# Substitutions in a minibinder against an *Emiliania huxleyi* W2 domain-containing protein

The target was a W2 domain-containing protein from *Emiliania huxleyi*.

Target sequence: MEAAESSASWRAFLRSPRHCAESLFRQVAEKRELQPLDLFGFLFDGVLDAAAVTTLKAHTRLLQKLYKATPDKKKTQSFLLKQIEALVGRVPELEKKVPTLLKLLYDADILDDEDVLFKWHEKESKKKLGRKVREAAAPFITWLKEADDESEEESD

Starting binder sequence: SPTLEEILSEMDDEDFEILQRIFRVANRLKMAIDQKEAAEASSGSSSKELKKLDKKIDRYSKKLKREMKKAFAGSPLIKEYFDVLFKQLGQNQ

A model of the two together, with the target as the first chain:
Amino acid sequence: MEAAESSASWRAFLRSPRHCAESLFRQVAEKRELQPLDLFGFLFDGVLDAAAVTTLKAHTRLLQKLYKATPDKKKTQSFLLKQIEALVGRVPELEKKVPTLLKLLYDADILDDEDVLFKWHEKESKKKLGRKVREAAAPFITWLKEADDESEEESD
Amino acid sequence: SPTLEEILSEMDDEDFEILQRIFRVANRLKMAIDQKEAAEASSGSSSKELKKLDKKIDRYSKKLKREMKKAFAGSPLIKEYFDVLFKQLGQNQ
Repeated sequence: MEAAESSASWRAFLRSPRHCAESLFRQVAEKRELQPLDLFGFLFDGVLDAAAVTTLKAHTRLLQKLYKATPDKKKTQSFLLKQIEALVGRVPELEKKVPTLLKLLYDADILDDEDVLFKWHEKESKKKLGRKVREAAAPFITWLKEADDESEEESD
Repeated sequence: SPTLEEILSEMDDEDFEILQRIFRVANRLKMAIDQKEAAEASSGSSSKELKKLDKKIDRYSKKLKREMKKAFAGSPLIKEYFDVLFKQLGQNQ
């Protein structure tokens, strides 16, 4: 009973809470489909840290399953963009990884609605963090626009 | 005694919400600790920045202990989960 709060166990827990939180995310996402948007929120706020690219890659299939369970895809994608902004605010070293994070979710067919992405990028953010994240996203947005030009219907 | 996975399988939505809150606070505490360690390794960090991080660490530490104490009192399954977890962490050398 009292072993749960011993000084040694407490310190061990604080060294790596991400492992336990990641396990919880997997258990809930794999076995229960409760409140998929809240579970995305937990992933970003409770599990992701500086290793976010690796962690997201490791759970692509579960992320896709969770995404399919959301009722409104555009709102989900807008929510994920806000979560990426907040994550960069908590973990500044991820700023340089924003294009990688966006590309990873785009390739997973989760964050792939160009109308949502372009409107988010073009929107003037009144917060310094929002401007920084949009600036960091520019290489991905440019790549996506160039891909569109190659794939767009030919004008006659 | 049951495994962590077996304990999790018995939890309801309210238990999962409480666990998620605990891990959100734990993650933010770990991030603040990491930020302080990085700042201490940098010769460019100000005394004011370090004091701000110390206050954040203290605040999140207190919040985490409060959330866990409340959860243990209100949920036998959450208490059992952490009893098993901390026993495993204490035995892992």

All structures and changes in binding described here were computed, not measured.

## Leu19→Asn + Phe72→Pro + Leu85→Lys

In the starting binder, Leu19 (helix 2) touched target Leu24, Leu85 (helix 4) lay against target Phe13 and Cys20, and Phe72 (helix 3) had no consistent partner. Replacing all three was predicted to be harmful, and no reliable binding mode emerged. Polar side chains probably suited these hydrophobic contacts poorly, although proline may also have disturbed helix 3.

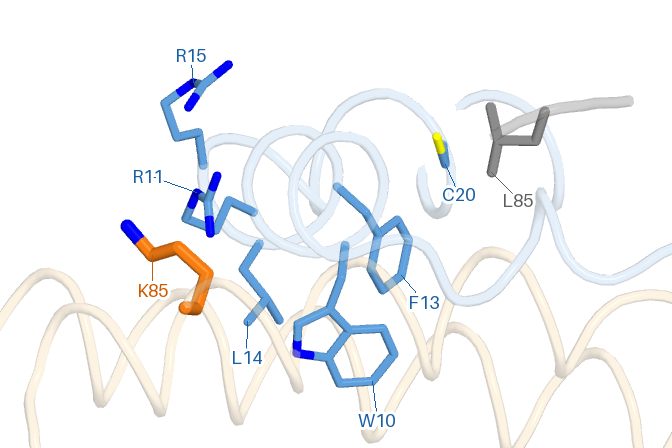
Leu85→Lys overlaid on the earlier pose near target Phe13 and Cys20, with the old side chain gray, the new one orange and target residues blue. Throughout, dashed lines are the polar contacts of just the one model drawn; some don't hold up in repeat predictions, and the text doesn't count them.

## Met68→Glu

Binder Met68, in helix 3, rested on target Trp10. Glutamate here was predicted to be neutral and was not kept. It still touched Trp10 and formed hydrogen bonds to target Ser6 and Trp10. Losses elsewhere, including the backbone hydrogen bond between binder Phe86 and target Ser9, may have offset these gains.

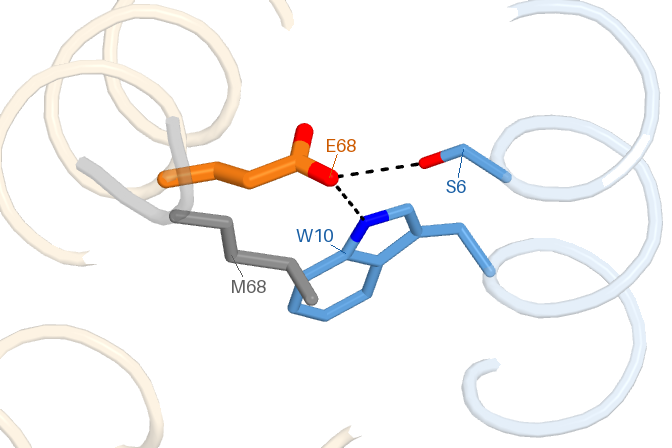
Met68→Glu with target Ser6 and Trp10.

## Glu5→Pro + Phe16→Tyr

Binder Glu5 (helix 1) formed a salt bridge with target Lys31, while Phe16 (helix 2) contacted target Leu24, Val28 and Arg32. With both replaced, the modelled interface deteriorated sharply, and the binder could not be placed with confidence. Proline may have distorted helix 1, or the tyrosine hydroxyl may have fitted badly in largely nonpolar surroundings.

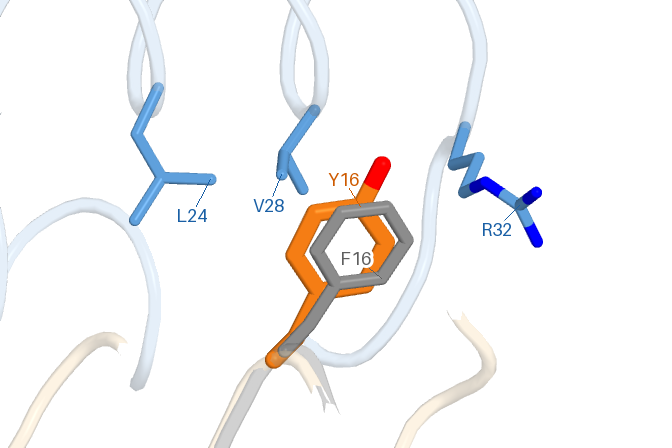
Phe16→Tyr overlaid on the earlier pose, with target Leu24, Val28 and Arg32.

## Arg24→Asn

Binder Arg24, in helix 2, lay along target Phe42 and formed a salt bridge with target Asp45. The asparagine design came out behind in the prediction. Its pose was uncertain, but a short polar side chain plausibly could not cover Phe42 as the long aliphatic stem of arginine had.

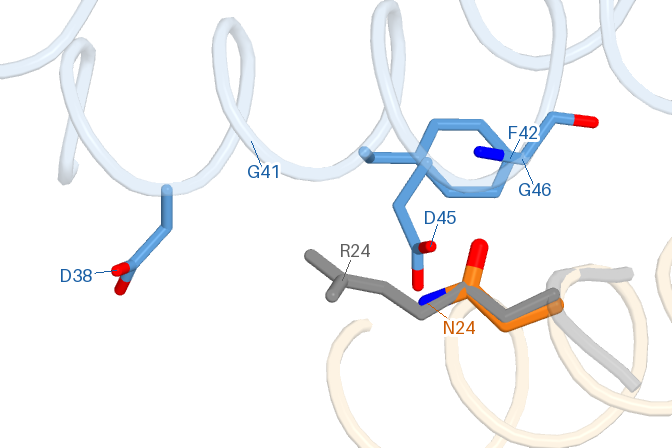
Arg24→Asn with target Phe42 and Asp45.

## Phe23→Arg + Tyr81→Phe

Binder Phe23 (helix 2) sat among target Phe13, Cys20, Ala21, Leu24 and Phe42, whereas Tyr81 (helix 4) only grazed target Cys20. The pair of substitutions was predicted to be strongly deleterious and gave no dependable complex. Burying a charge in this hydrophobic pocket was the likelier cause, though neither change was tested alone.

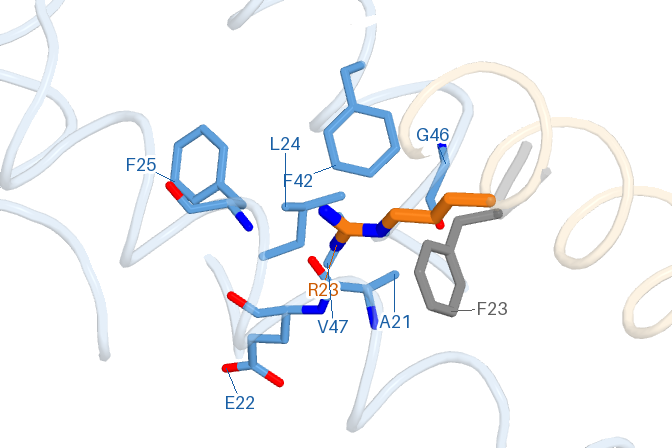
Phe23→Arg overlaid on the earlier pose, near target Ala21, Leu24 and Phe42.

## Glu5→Asp + Lys65→Arg

These substitutions preserved charge at binder Glu5, which paired with target Lys31, and at Lys65 (helix 3), which touched target Trp10. They were predicted to be harmless, without displacing the starting design. Binder Asp5 gave up the salt bridge for a hydrogen bond to target Gln27, and Arg65 formed a salt bridge with the target's own Glu5. The exchanges may have roughly balanced.

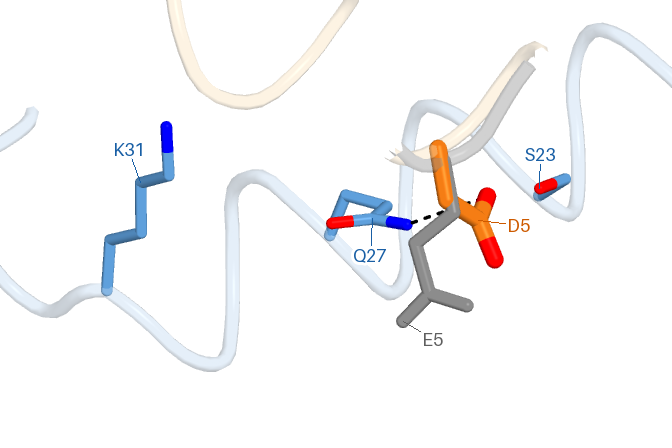
Glu5→Asp with target Ser23, Gln27 and Lys31.

## Phe23→Leu + Lys79→Thr + Tyr81→Gly

This design changed the binder's pocket residue Phe23 and two helix 4 residues: Lys79, with no steady contact, and Tyr81, at the edge of target Cys20. The modelled interaction became much weaker. No trustworthy pose remained to explain why, but glycine favors helices poorly, and removing the tyrosine ring could have loosened the binder's fold.

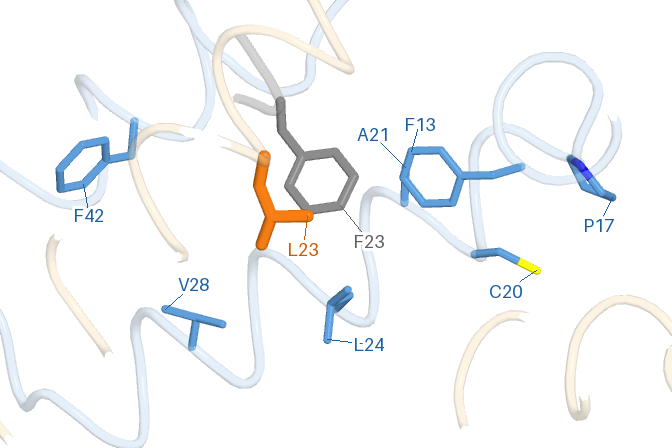
Phe23→Leu among target Phe13, Cys20, Ala21, Leu24 and Phe42.

## Leu29→Arg + Leu85→Ile + Leu89→Phe

Binder Leu29 (helix 2) touched target Leu14. In helix 4, Leu85 met target Phe13 and Cys20, and Leu89 met target Ala12 and Phe13. The design replacing these leucines came out far behind in the prediction, with no well-defined binding mode. Added charge, β-branching or extra bulk could each have upset the fit against this nonpolar stretch.

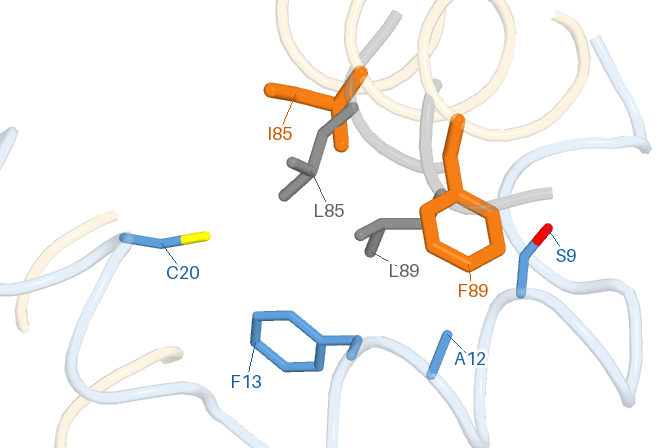
Leu85→Ile and Leu89→Phe overlaid on the earlier pose, with target Ala12, Phe13 and Cys20.

## Asp13→Lys + Gln20→Met + Phe23→Leu

Along binder helix 2, Asp13 brushed target Arg32 and Leu34, Gln20 touched target Phe42, and Phe23 filled the hydrophobic pocket. Together, the substitutions were predicted to be beneficial, and this design became the running best.

Lys13 settled against target Leu34, Met20 reached target Leu24, Leu34 and Phe42, and Leu23 kept the pocket contacts of phenylalanine. Binder Phe16 shifted from target Arg32 to Lys31, and the backbone hydrogen bond between binder Met11 and Arg32 disappeared. Broader hydrophobic coverage by methionine may have helped, but its contribution was not isolated. Because Leu23 was tolerated here, the earlier setback with it probably involved the accompanying helix 4 changes.

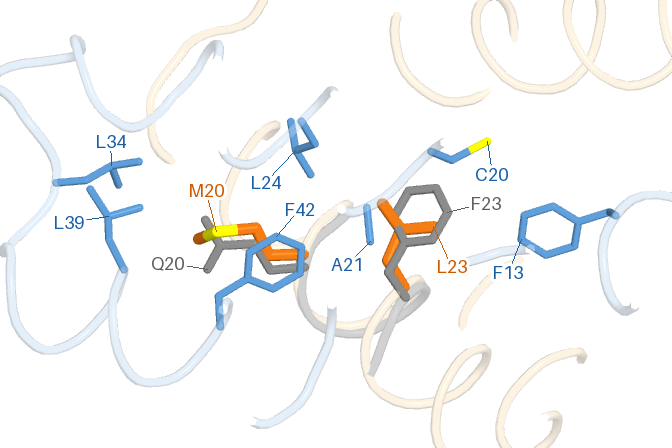
Gln20→Met and Phe23→Leu with target Phe13, Leu24, Leu34 and Phe42.

## Leu23→Ala + Lys30→Met

In the new running best, Leu23 occupied the pocket, and Lys30, further along helix 2, lay against target Arg15 and Pro17. The modelled interface deteriorated when both were replaced. Ala23 reached only target Phe42, while Met30 touched target Leu14 and Pro17. An underfilled pocket was the likely reason, although binder Ala26 and Asn27 also lost contacts and an effect of Met30 could not be excluded.

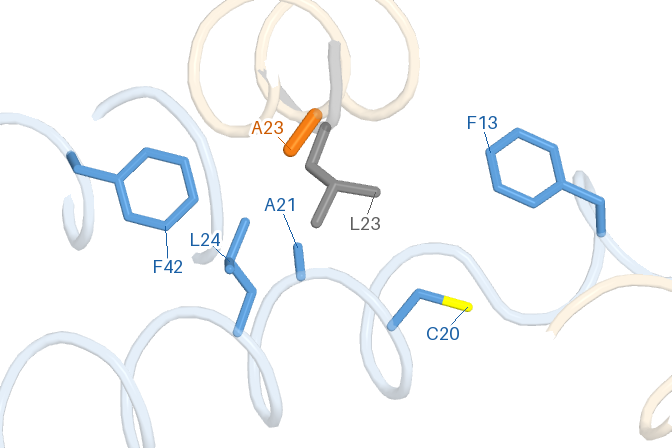
Leu23→Ala with target Phe13, Cys20, Ala21, Leu24 and Phe42.

## Leu64→Phe

Binder Leu64, in helix 3, contacted target Trp10. Phenylalanine left the modelled interaction essentially unchanged and was not adopted. The ring retained Trp10 and also reached target Phe13, perhaps adding little because other binder residues already covered that side chain.

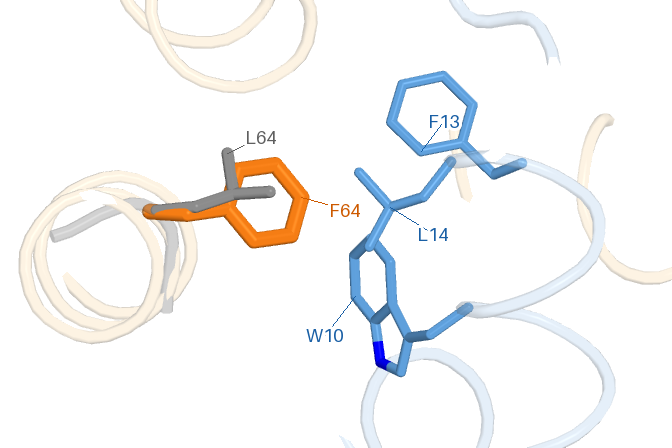
Leu64→Phe with target Trp10, Phe13 and Leu14.

## Leu8→Val

Binder Leu8, in helix 1, leaned on target Gln27. Shortening it to valine was predicted to be helpful, and the substitution was carried forward. Val8 touched both target Leu24 and Gln27, and binder Glu5 gained a backbone hydrogen bond with Gln27. Meanwhile, binder Phe16 and Met20 lost contact with Leu24, and Asn27 lost a hydrogen bond to target Gly46. The smaller side chain may have let helix 1 sit more snugly.

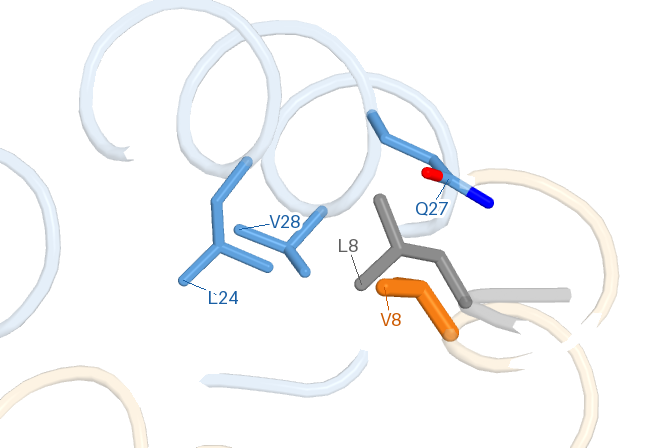
Leu8→Val with target Leu24, Gln27 and Val28.

## Lys69→Ala

Binder Lys69, in helix 3, made no lasting contact with the target. Its replacement was predicted to be neutral, so the running best stood. Ala69 likewise stayed clear of the target, which probably explained the indifference, and the only new contact was between binder Glu5 and target Gln27.

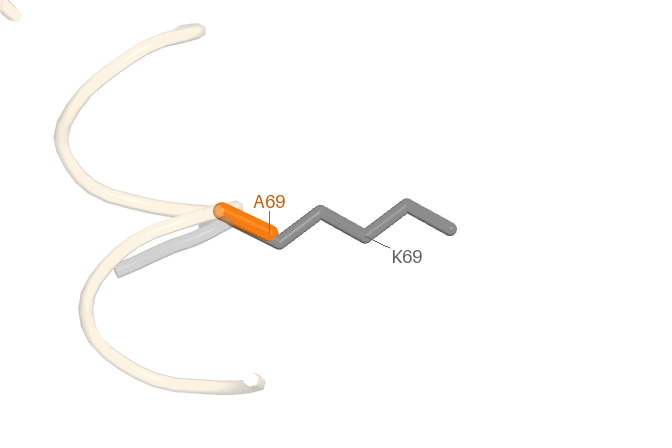
Lys69→Ala, with no target residue near enough to draw.

## Arg24→Ile + Asn27→Val

In helix 2, binder Arg24 covered target Phe42, paired with Asp45 and hydrogen-bonded to the Gly41 backbone. Binder Asn27 touched target Gly46 and hydrogen-bonded to the backbone of Asp45 and Leu48. The modelled interface improved with the two substitutions, giving a new running best.

Ile24 remained against target Phe42 and Asp45 without the polar bonds, and Val27 nestled against target Pro17, Arg18 and Gly46. Binder Met31 lost target Asp49 and Val91. Nonpolar packing may have outweighed the lost bonds, since polar groups must shed water to form them, but the gain could not be assigned to either substitution alone.

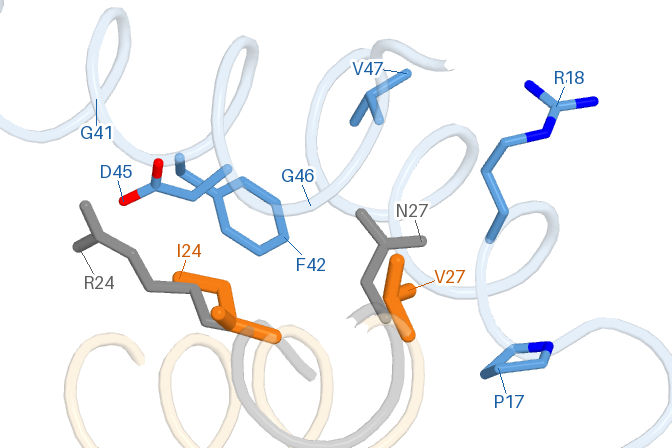
Arg24→Ile and Asn27→Val with target Pro17, Arg18, Phe42, Asp45 and Gly46.

## Ser9→Asp + Arg28→Lys + Met31→Ile

Binder Ser9 (helix 1) scarcely reached target Gln27. In helix 2, Arg28 formed a salt bridge with target Asp45 and lay against target Arg90 despite their like charges, and Met31 also touched Arg90. The combination was predicted to be very harmful, leaving the binder's placement unresolved. Disruption around Asp45 and Arg90 was plausible, but this design could not separate the three effects.

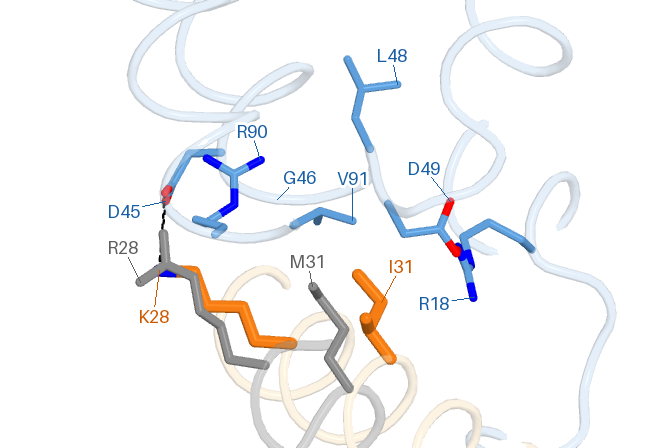
Arg28→Lys and Met31→Ile with target Asp45, Asp49, Arg90 and Val91.

## Arg28→Lys + Lys69→Ala

Binder Arg28, the partner of target Asp45, was changed together with the noncontacting Lys69. The modelled interaction became far weaker than that of the running best, and no convincing pose was found. Since Lys69→Ala had been neutral in an earlier background, Arg28→Lys was the probable cause. Lysine keeps the charge but lacks the reach and flat guanidinium group that may have allowed arginine to engage both Asp45 and target Arg90.

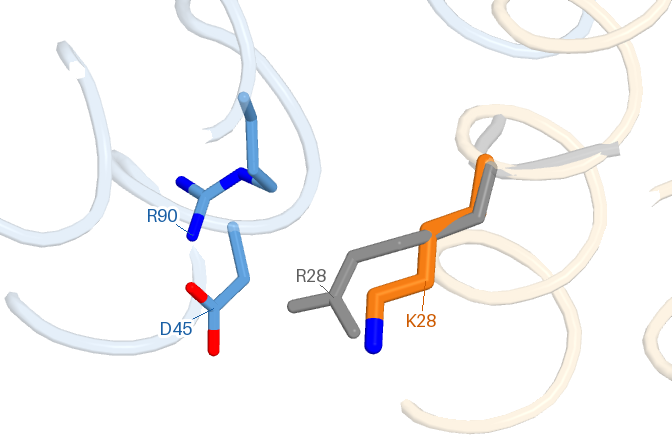
Arg28→Lys overlaid on the earlier pose, with target Asp45 and Arg90.

## Leu8→Val + Asp13→Lys + Gln20→Met + Phe23→Leu + Arg24→Ile + Asn27→Val

The best design overall carried these six substitutions. It came out far ahead of the starting binder in the prediction, with a confidently modelled interface.

Final binder sequence: SPTLEEIVSEMDKEDFEILMRILIVAVRLKMAIDQKEAAEASSGSSSKELKKLDKKIDRYSKKLKREMKKAFAGSPLIKEYFDVLFKQLGQNQ

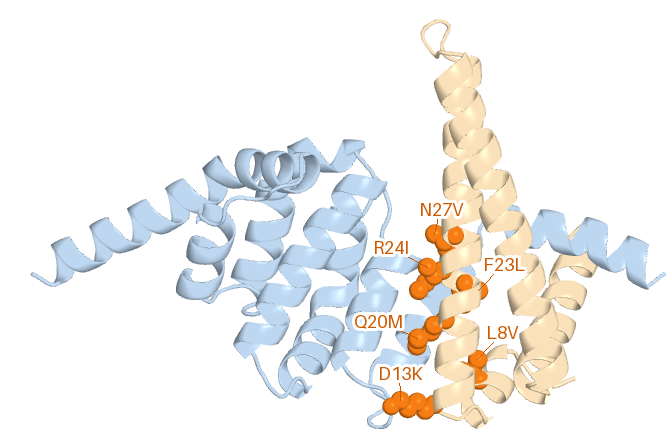
The final complex, with the target pale blue, the binder pale orange and the substituted side chains as orange spheres.

The predictions favored a largely hydrophobic face on binder helix 2. Position 23 called for a side chain large enough to fill the pocket formed by target Phe13, Cys20, Ala21, Leu24 and Phe42, as leucine and phenylalanine did. Around it, the favored combinations placed Met20 and Ile24 on target Phe42, and Val27 between target Pro17 and Gly46. At position 28, arginine facing target Asp45 appeared preferable to lysine.

On one flank, the predictions favored a compact valine at binder position 8, with Phe16 and Leu19 retained near target Val28 and Leu24. On the other, binder Phe82, Leu85, Phe86 and Leu89 remained around target Phe13, while changes facing target Trp10 brought no predicted gain. The changes to avoid, mostly inferred from combined substitutions, were a charged or very small residue at 23, asparagine at 24, lysine at 28, polar replacements for interface leucines, and proline or glycine within the helices.